Target, a MafI family immunity protein from Proteus mirabilis: MMNEFYNFGLTFSGRLTEEQIKFALSYLEFNEWGIALDTFCTYLCDEDVNINLHEYDTLLRFNQEMGMPLSRNVILYLRNLVSQ

Starting design, a 93-residue minibinder: MSASRKRAPKPSRRMRASLERHAVKLAREYVALVESGEDDDERKKQLLLAFGPAMAGINGTIAEFEEWAAEGPTLEEARRRYEPKVREVLAAA

Predicted starting complex, target first:
Amino acid sequence: MMNEFYNFGLTFSGRLTEEQIKFALSYLEFNEWGIALDTFCTYLCDEDVNINLHEYDTLLRFNQEMGMPLSRNVILYLRNLVSQ
Amino acid sequence: MSASRKRAPKPSRRMRASLERHAVKLAREYVALVESGEDDDERKKQLLLAFGPAMAGINGTIAEFEEWAAEGPTLEEARRRYEPKVREVLAAA
Repeated sequence: MMNEFYNFGLTFSGRLTEEQIKFALSYLEFNEWGIALDTFCTYLCDEDVNINLHEYDTLLRFNQEMGMPLSRNVILYLRNLVSQ
Repeated sequence: MSASRKRAPKPSRRMRASLERHAVKLAREYVALVESGEDDDERKKQLLLAFGPAMAGINGTIAEFEEWAAEGPTLEEARRRYEPKVREVLAAA
């Protein structure tokens, strides 16, 4: 799970800044997976990052595995970022 | 541009709210660990080092935190820097 989410986050190079990705993923080193996911998704919402359906479904799976750290508002906003 | 400070952009309202929740969560975890009496100094240091970035994100001082953290601070140095703020955050929560 940690390696999978870490690698998933790296695929957003170019859509998020390297600083944003680094900051969000740094929480994985502290075993704070929910904080890492919430920070990462908050950046996606703030930057209105286009994501595809597979990426959205992957984020929902991580959310479930991490004990639902994401709020309903973030989940709904992420759905609106799905371009197809 | 000699007087220009390099500052991270201000966090959005959404990001600020998230960072504030993360700071409270980490502060609670830290105090719970300290009060448990467990002799786990590495975990205590981890929690303070995770708390620092949340506060630095709120204040726009991430680069300053990263420079300090890169020096390899000890638990006592991390406590001196962050424990008073941990107590403040919890008193306000």

The site was a mostly helical surface of the target, with an aromatic patch (F23, Y27, F30) and an acidic stretch (E32, D38, D46) interspersed with I35, T39, T42 and Y43. Binder helix 1 ran along the acidic stretch, while helices 2 and 3 met the aromatic patch. All structures and outcomes were computed rather than measured, with each change in binding reflecting how a structure prediction model rated that variant's interface. Each swap was made on the best design so far, called the template, and judged against it.

The first design carried E29→D in binder helix 1, where the glutamate sat close to the like charge of target E32. Computed binding went up, and this design became the template. D29 was still near target E32, so the unfavorable pairing remained. The shorter side chain may have eased the repulsion, although the contacts showed no clear difference.

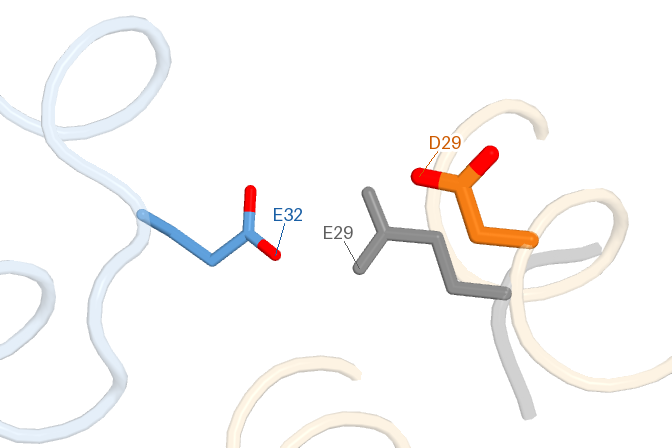
Binder E29→D beside target E32, with the old side chain in gray, the new one in orange and the target in blue. The close-ups each come from a single predicted structure, whose polar contacts are dashed; the description keeps to bonds found in a majority of the models.

R14→W replaced a helix 1 arginine that lay against target T42 and C45 and formed a salt bridge with target D46. The design ranked far lower than the template. The tryptophan kept target C45 but left T42 and D46 for N73, V74 and Y77, and binder S12 lost its hydrogen bond to target D46. The bulky indole probably found room only by turning away, disturbing this end of the interface.

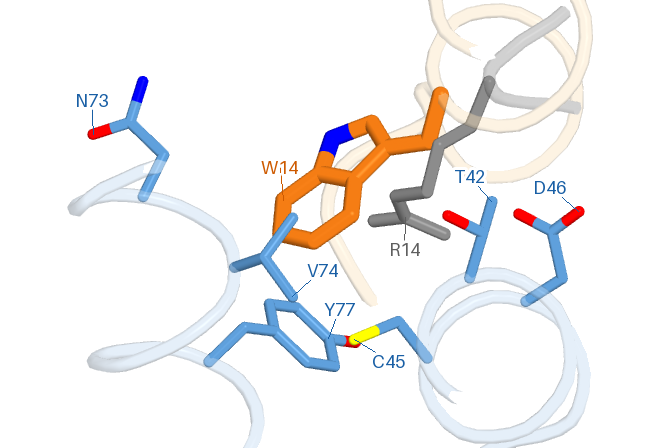
Binder R14→W with target T42, C45, D46, N73, V74 and Y77.

Farther along helix 1, R21→M changed the residue that formed a salt bridge with target D38. The swap was predicted to diminish binding. Methionine only grazed the aspartate, which suggested that a long neutral side chain could not stand in for the positive charge at this spot.

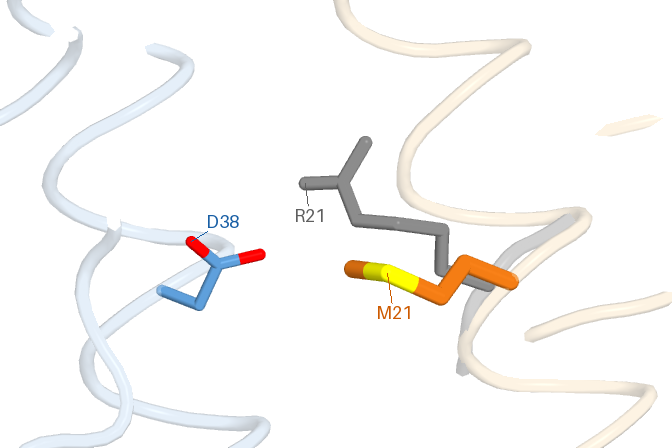
Binder R21→M opposite target D38.

R14→K kept a positive charge where the binder's arginine touched target T42 and C45 and paired with D46. By the model, this design was less likely to bind. Lysine made only glancing contact with target T42, D46 and Y77 and formed no salt bridge. Charge alone was apparently insufficient without a side chain that settled against the surface.

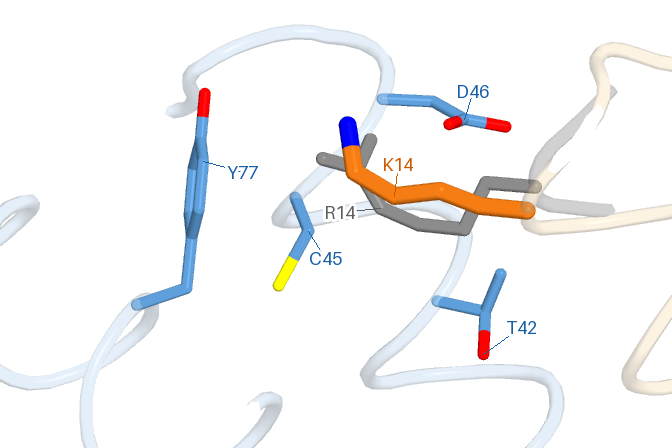
Binder R14→K near target T42, C45, D46 and Y77.

In binder helix 2, L49→I exchanged a leucine resting on target F30 for its isomer. Computed binding went down. Isoleucine still touched the same ring, so the contacts did not explain the drop. One possibility was that branching next to the backbone suited this helical position less well.

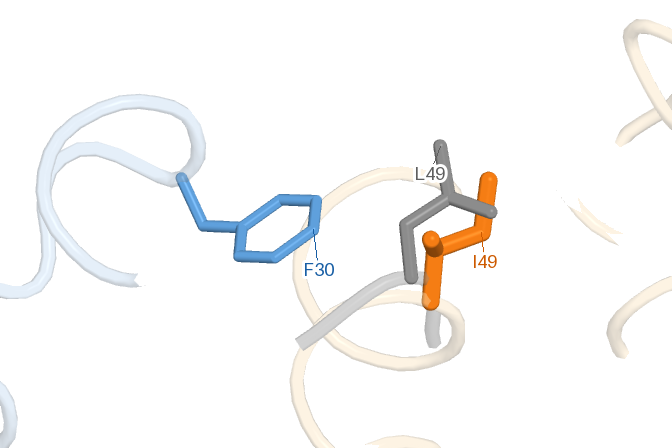
Binder L49→I against target F30.

R14→H put a small polar ring in place of the binder arginine that spanned target T42, C45 and D46. The swap was expected to reduce affinity. Histidine scarcely reached target T42 and D46, and binder S18 traded its hydrogen bond with target T42 for simple packing. As with lysine, looser contact at this end of helix 1 was a plausible cause.

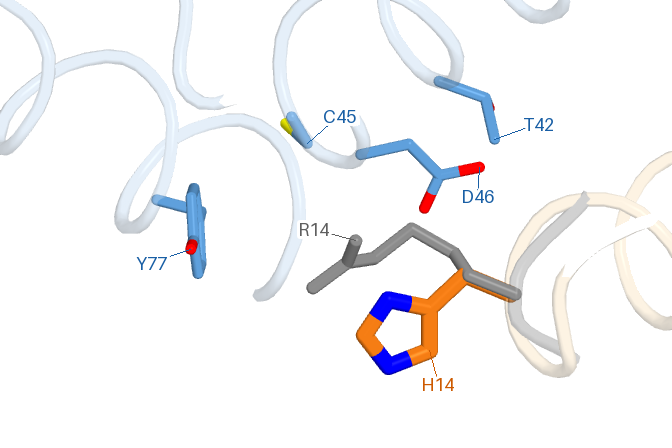
Binder R14→H with target T42, C45, D46 and Y77.

One helical turn away, S18→L placed a larger hydrophobic side chain where the binder's serine was hydrogen-bonded to target T42. This design ranked lower. Leucine spread across target D38, T39 and T42 but could not make the hydrogen bond, and binder H22 lost its packing against target T39. The added surface seemed not to repay the missing hydroxyl and the disturbance to a neighbor.

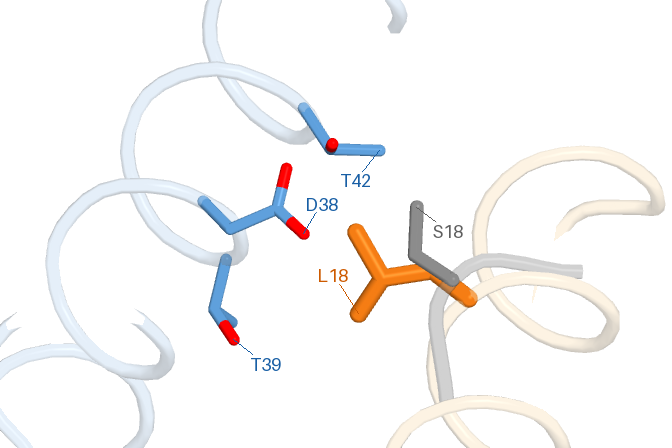
Binder S18→L facing target D38, T39 and T42.

S18→T added a methyl group to the same serine, the hydrogen-bond partner of target T42. The swap was predicted to boost binding and joined D29 in the template. Threonine both kept the hydrogen bond and packed against target T42. Set beside the leucine result, this suggested that extra packing helped here when it was modest and the hydroxyl stayed.

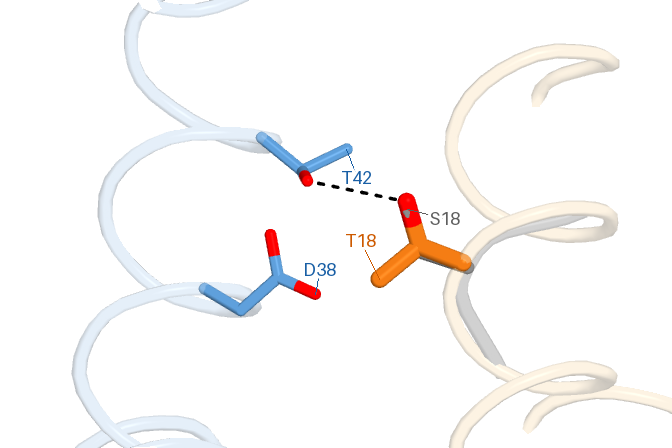
Binder S18→T beside target D38 and T42.

P53→L altered a proline in binder helix 2 that touched target F23 and Y27 in the template. The model judged this design more likely to bind, and it became the template, now carrying D29, T18 and L53. Leucine kept both aromatic contacts and extended to target S26 and F30. Elsewhere, binder F65 came against target F30 and binder R14 added packing with target D46, while binder K25 lost its salt bridge to target E32. Fuller coverage of the aromatic patch was the likely benefit, and removing a proline may also have relaxed the helix.

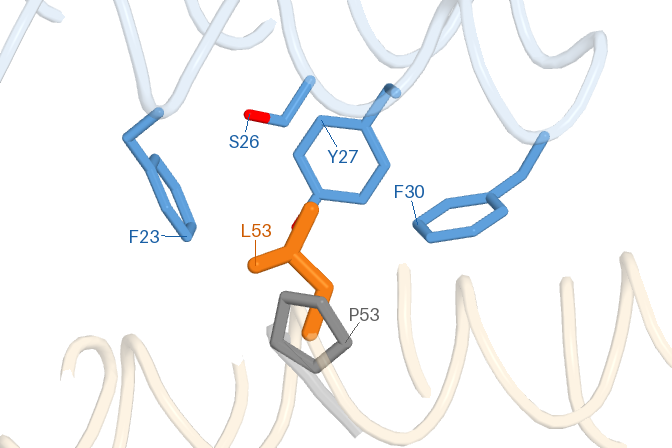
Binder P53→L among target F23, S26, Y27 and F30.

E42→K reversed the charge of a binder helix 2 residue that had no consistent contact with the target. Computed binding stayed about the same, and the swap was not kept. Lysine found no steady partner either, so the position was probably too far from the target's acidic residues for its charge to matter.

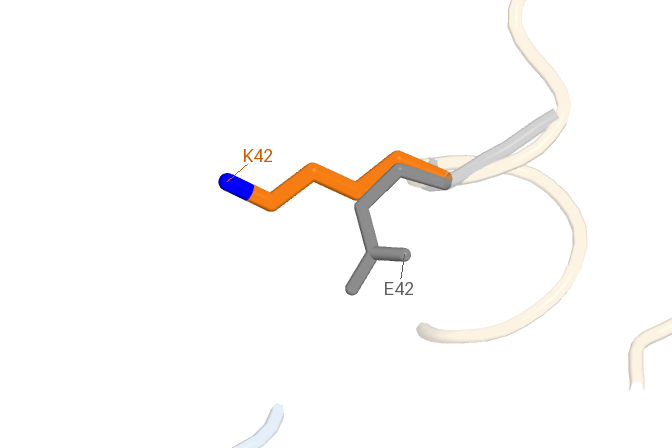
Binder E42→K, with no target residue close enough to be drawn.

Also in helix 2, Q46→M replaced a glutamine that leaned on target F30. The design ranked about level with the template, which stayed as it was. Methionine touched the same ring, while binder R43 lost a hydrogen bond to the backbone of target F30. A more hydrophobic contact may have offset that loss, or neither change may have counted for much.

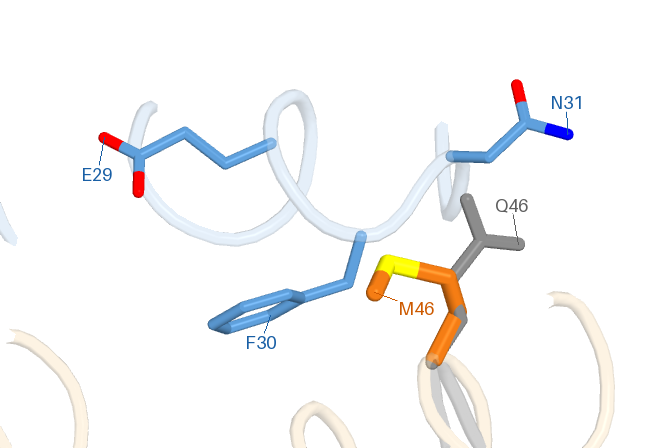
Binder Q46→M near target E29, F30 and N31.

R14→L removed the binder arginine that by now packed against target T42, C45 and D46, with a hydrogen bond to the C45 backbone and a salt bridge to D46. Affinity was expected to change little, and the template kept arginine. Leucine lay against target T42 and D46 without either polar interaction. The salt bridge thus appeared dispensable on this template as long as packing remained. Tryptophan, lysine and histidine had been tried before T18 and L53 were present, so the different background could also have contributed.

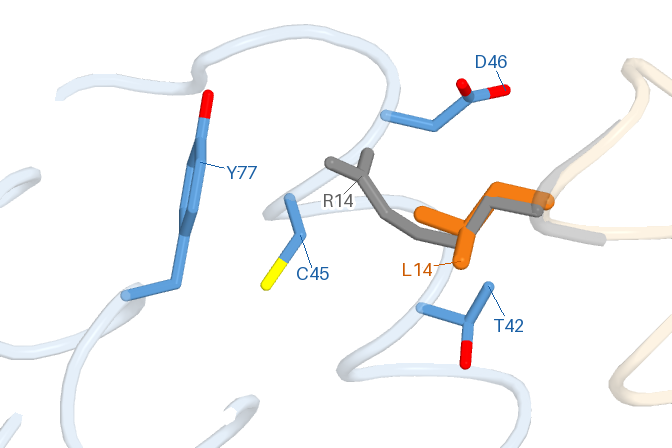
Binder R14→L with target T42, C45, D46 and Y77.

In binder helix 3, E66→D shortened a side chain that formed a salt bridge with target K22. Predicted binding held steady, and the glutamate was retained. Aspartate made the same bridge, so either length seemed able to reach the flexible lysine.

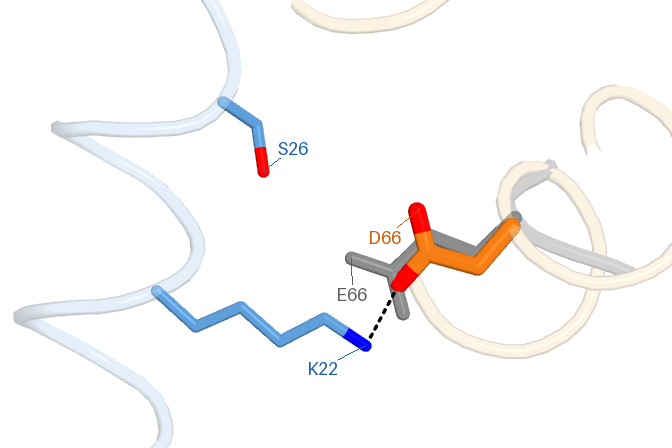
Binder E66→D near target K22 and S26.

M15→I changed a helix 1 methionine nestled against target T39, T42 and Y43. By the model, the design was about as likely to bind as the template, and it was set aside. Isoleucine kept target T42 and Y43 and touched D46 instead of T39, apparently an even exchange of packing.

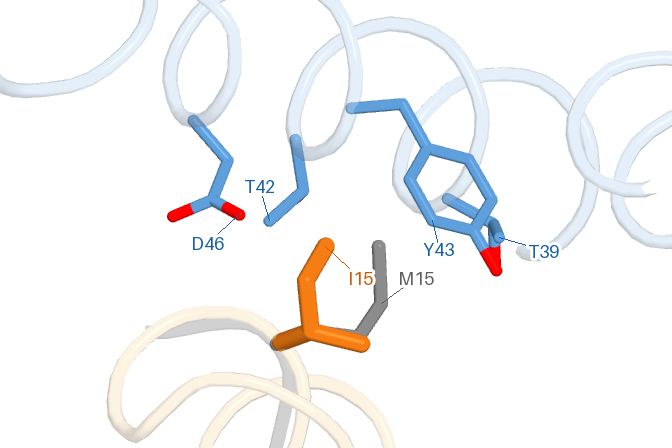
Binder M15→I with target T39, T42, Y43 and D46.

L49→F introduced an aromatic ring where the binder's leucine met target F30. The ranking hardly moved, so leucine stayed. Phenylalanine rested on the same target residue and gained no other partner. Taken with the isoleucine design, this hinted that the position tolerated extra bulk better than a branch near the backbone.

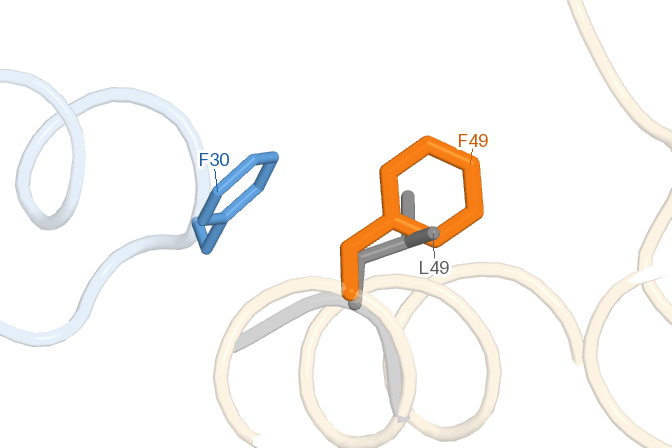
Binder L49→F against target F30.

R14→Y set a tyrosine in place of the binder arginine, with its packing and polar contacts around target T42, C45 and D46. Computed binding was essentially unchanged, and the swap was not carried forward. Tyrosine packed against the same residues without the salt bridge or backbone hydrogen bond, and binder M15 lost touch with target T39. Like leucine, it stayed seated on target T42 and D46, which may be what separated these two from the replacements that ranked lower.

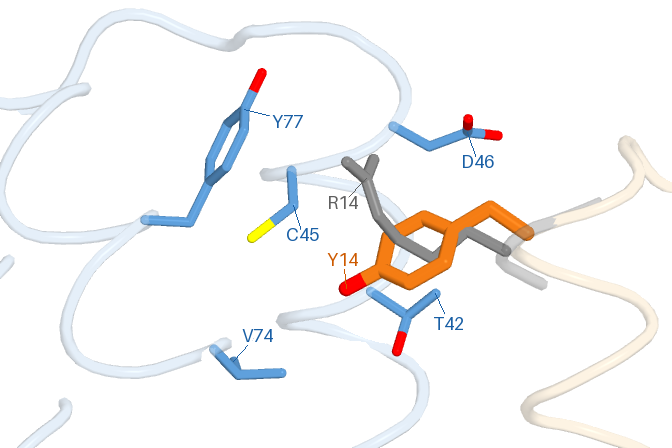
Binder R14→Y with target T42, C45, D46, V74 and Y77.

L53→F enlarged the helix 2 residue covering target F23, S26, Y27 and F30. The swap was predicted neither to boost nor to diminish binding, and L53 remained. Phenylalanine covered the same residues, while the backbone hydrogen bond from binder A54 to target Y27 disappeared. Leucine probably filled this patch well enough already.

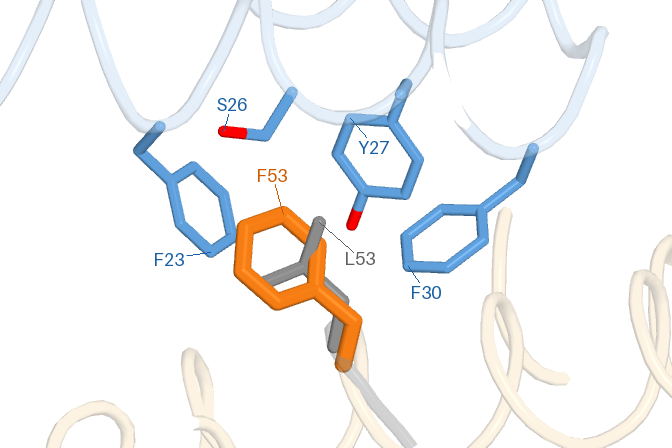
Binder L53→F among target F23, S26, Y27 and F30.

At the neighboring binder position, A54→T changed the alanine whose backbone was hydrogen-bonded to target Y27. This design ranked alongside the template and did not replace it. Threonine also hydrogen-bonded to that tyrosine, so the larger side chain seemed to add little.

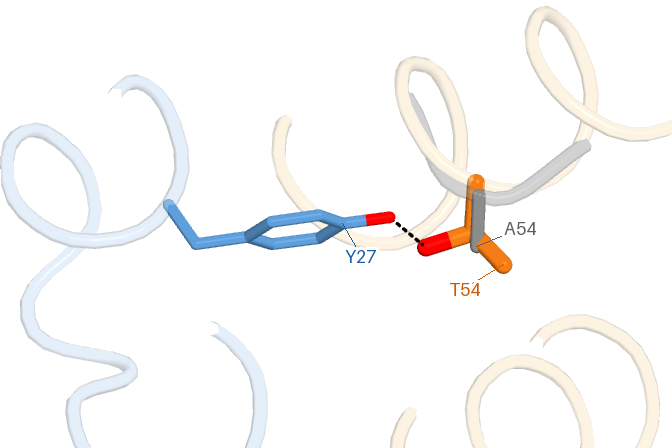
Binder A54→T beside target Y27.

F65→M substituted a flexible side chain for the helix 3 ring that touched target F30. Expected affinity was much the same, and the template was left alone. Methionine made no lasting contact with the target, implying that the phenylalanine's contact had been a minor one.

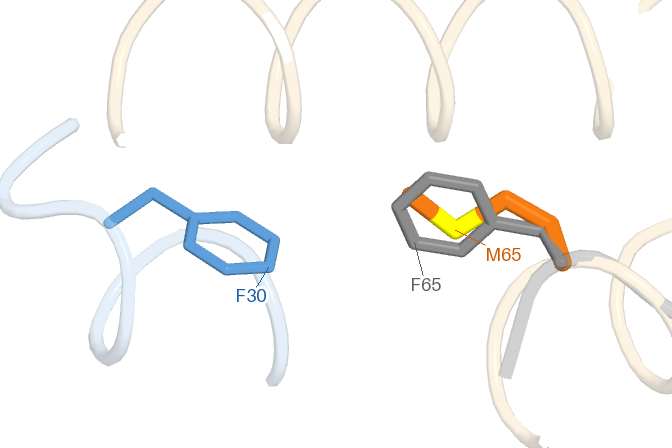
Binder F65→M near target F30.

The best design overall carried E29→D/S18→T/P53→L. It ranked far higher than the starting design, and its interface was predicted with confidence.

Final sequence: MSASRKRAPKPSRRMRATLERHAVKLARDYVALVESGEDDDERKKQLLLAFGLAMAGINGTIAEFEEWAAEGPTLEEARRRYEPKVREVLAAA

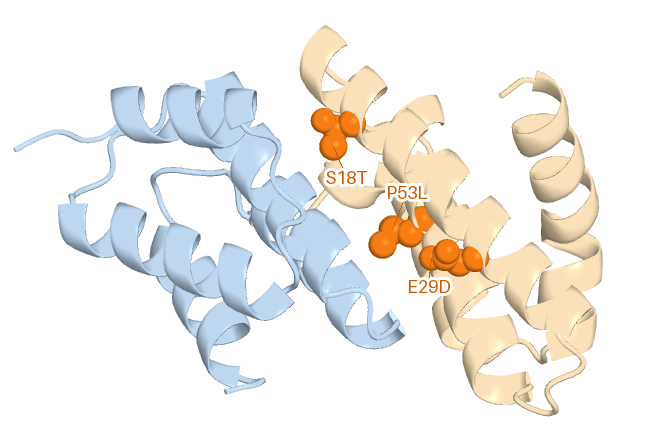
The whole final complex, with the target in pale blue, the binder in pale orange and the changed side chains D29, T18 and L53 as orange spheres.

Along the target's acidic stretch, the predictions favored a helix that combined polar partners with close packing. That meant arginine at binder position 21 for target D38, and threonine at 18 to both hydrogen-bond and pack with target T42. At 29, near target E32, aspartate was preferred to glutamate. Position 14 did best with a side chain seated on target T42 and D46, a role that arginine filled and that leucine and tyrosine matched on the later template. Position 15 accepted methionine or isoleucine against target T42 and Y43. Binder S12 and H22 supplied further hydrogen bonds, although neither was varied.

Over the target's aromatic patch, the predictions favored a sizable hydrophobic residue at binder position 53, either leucine or phenylalanine, with one of the same two at 49 against target F30. The swaps tried at binder positions 42, 46, 54, 65 and 66 made little difference. By the model, the choices to avoid were proline at 53, isoleucine at 49, leucine at 18, methionine at 21, and lysine, histidine or especially tryptophan at 14.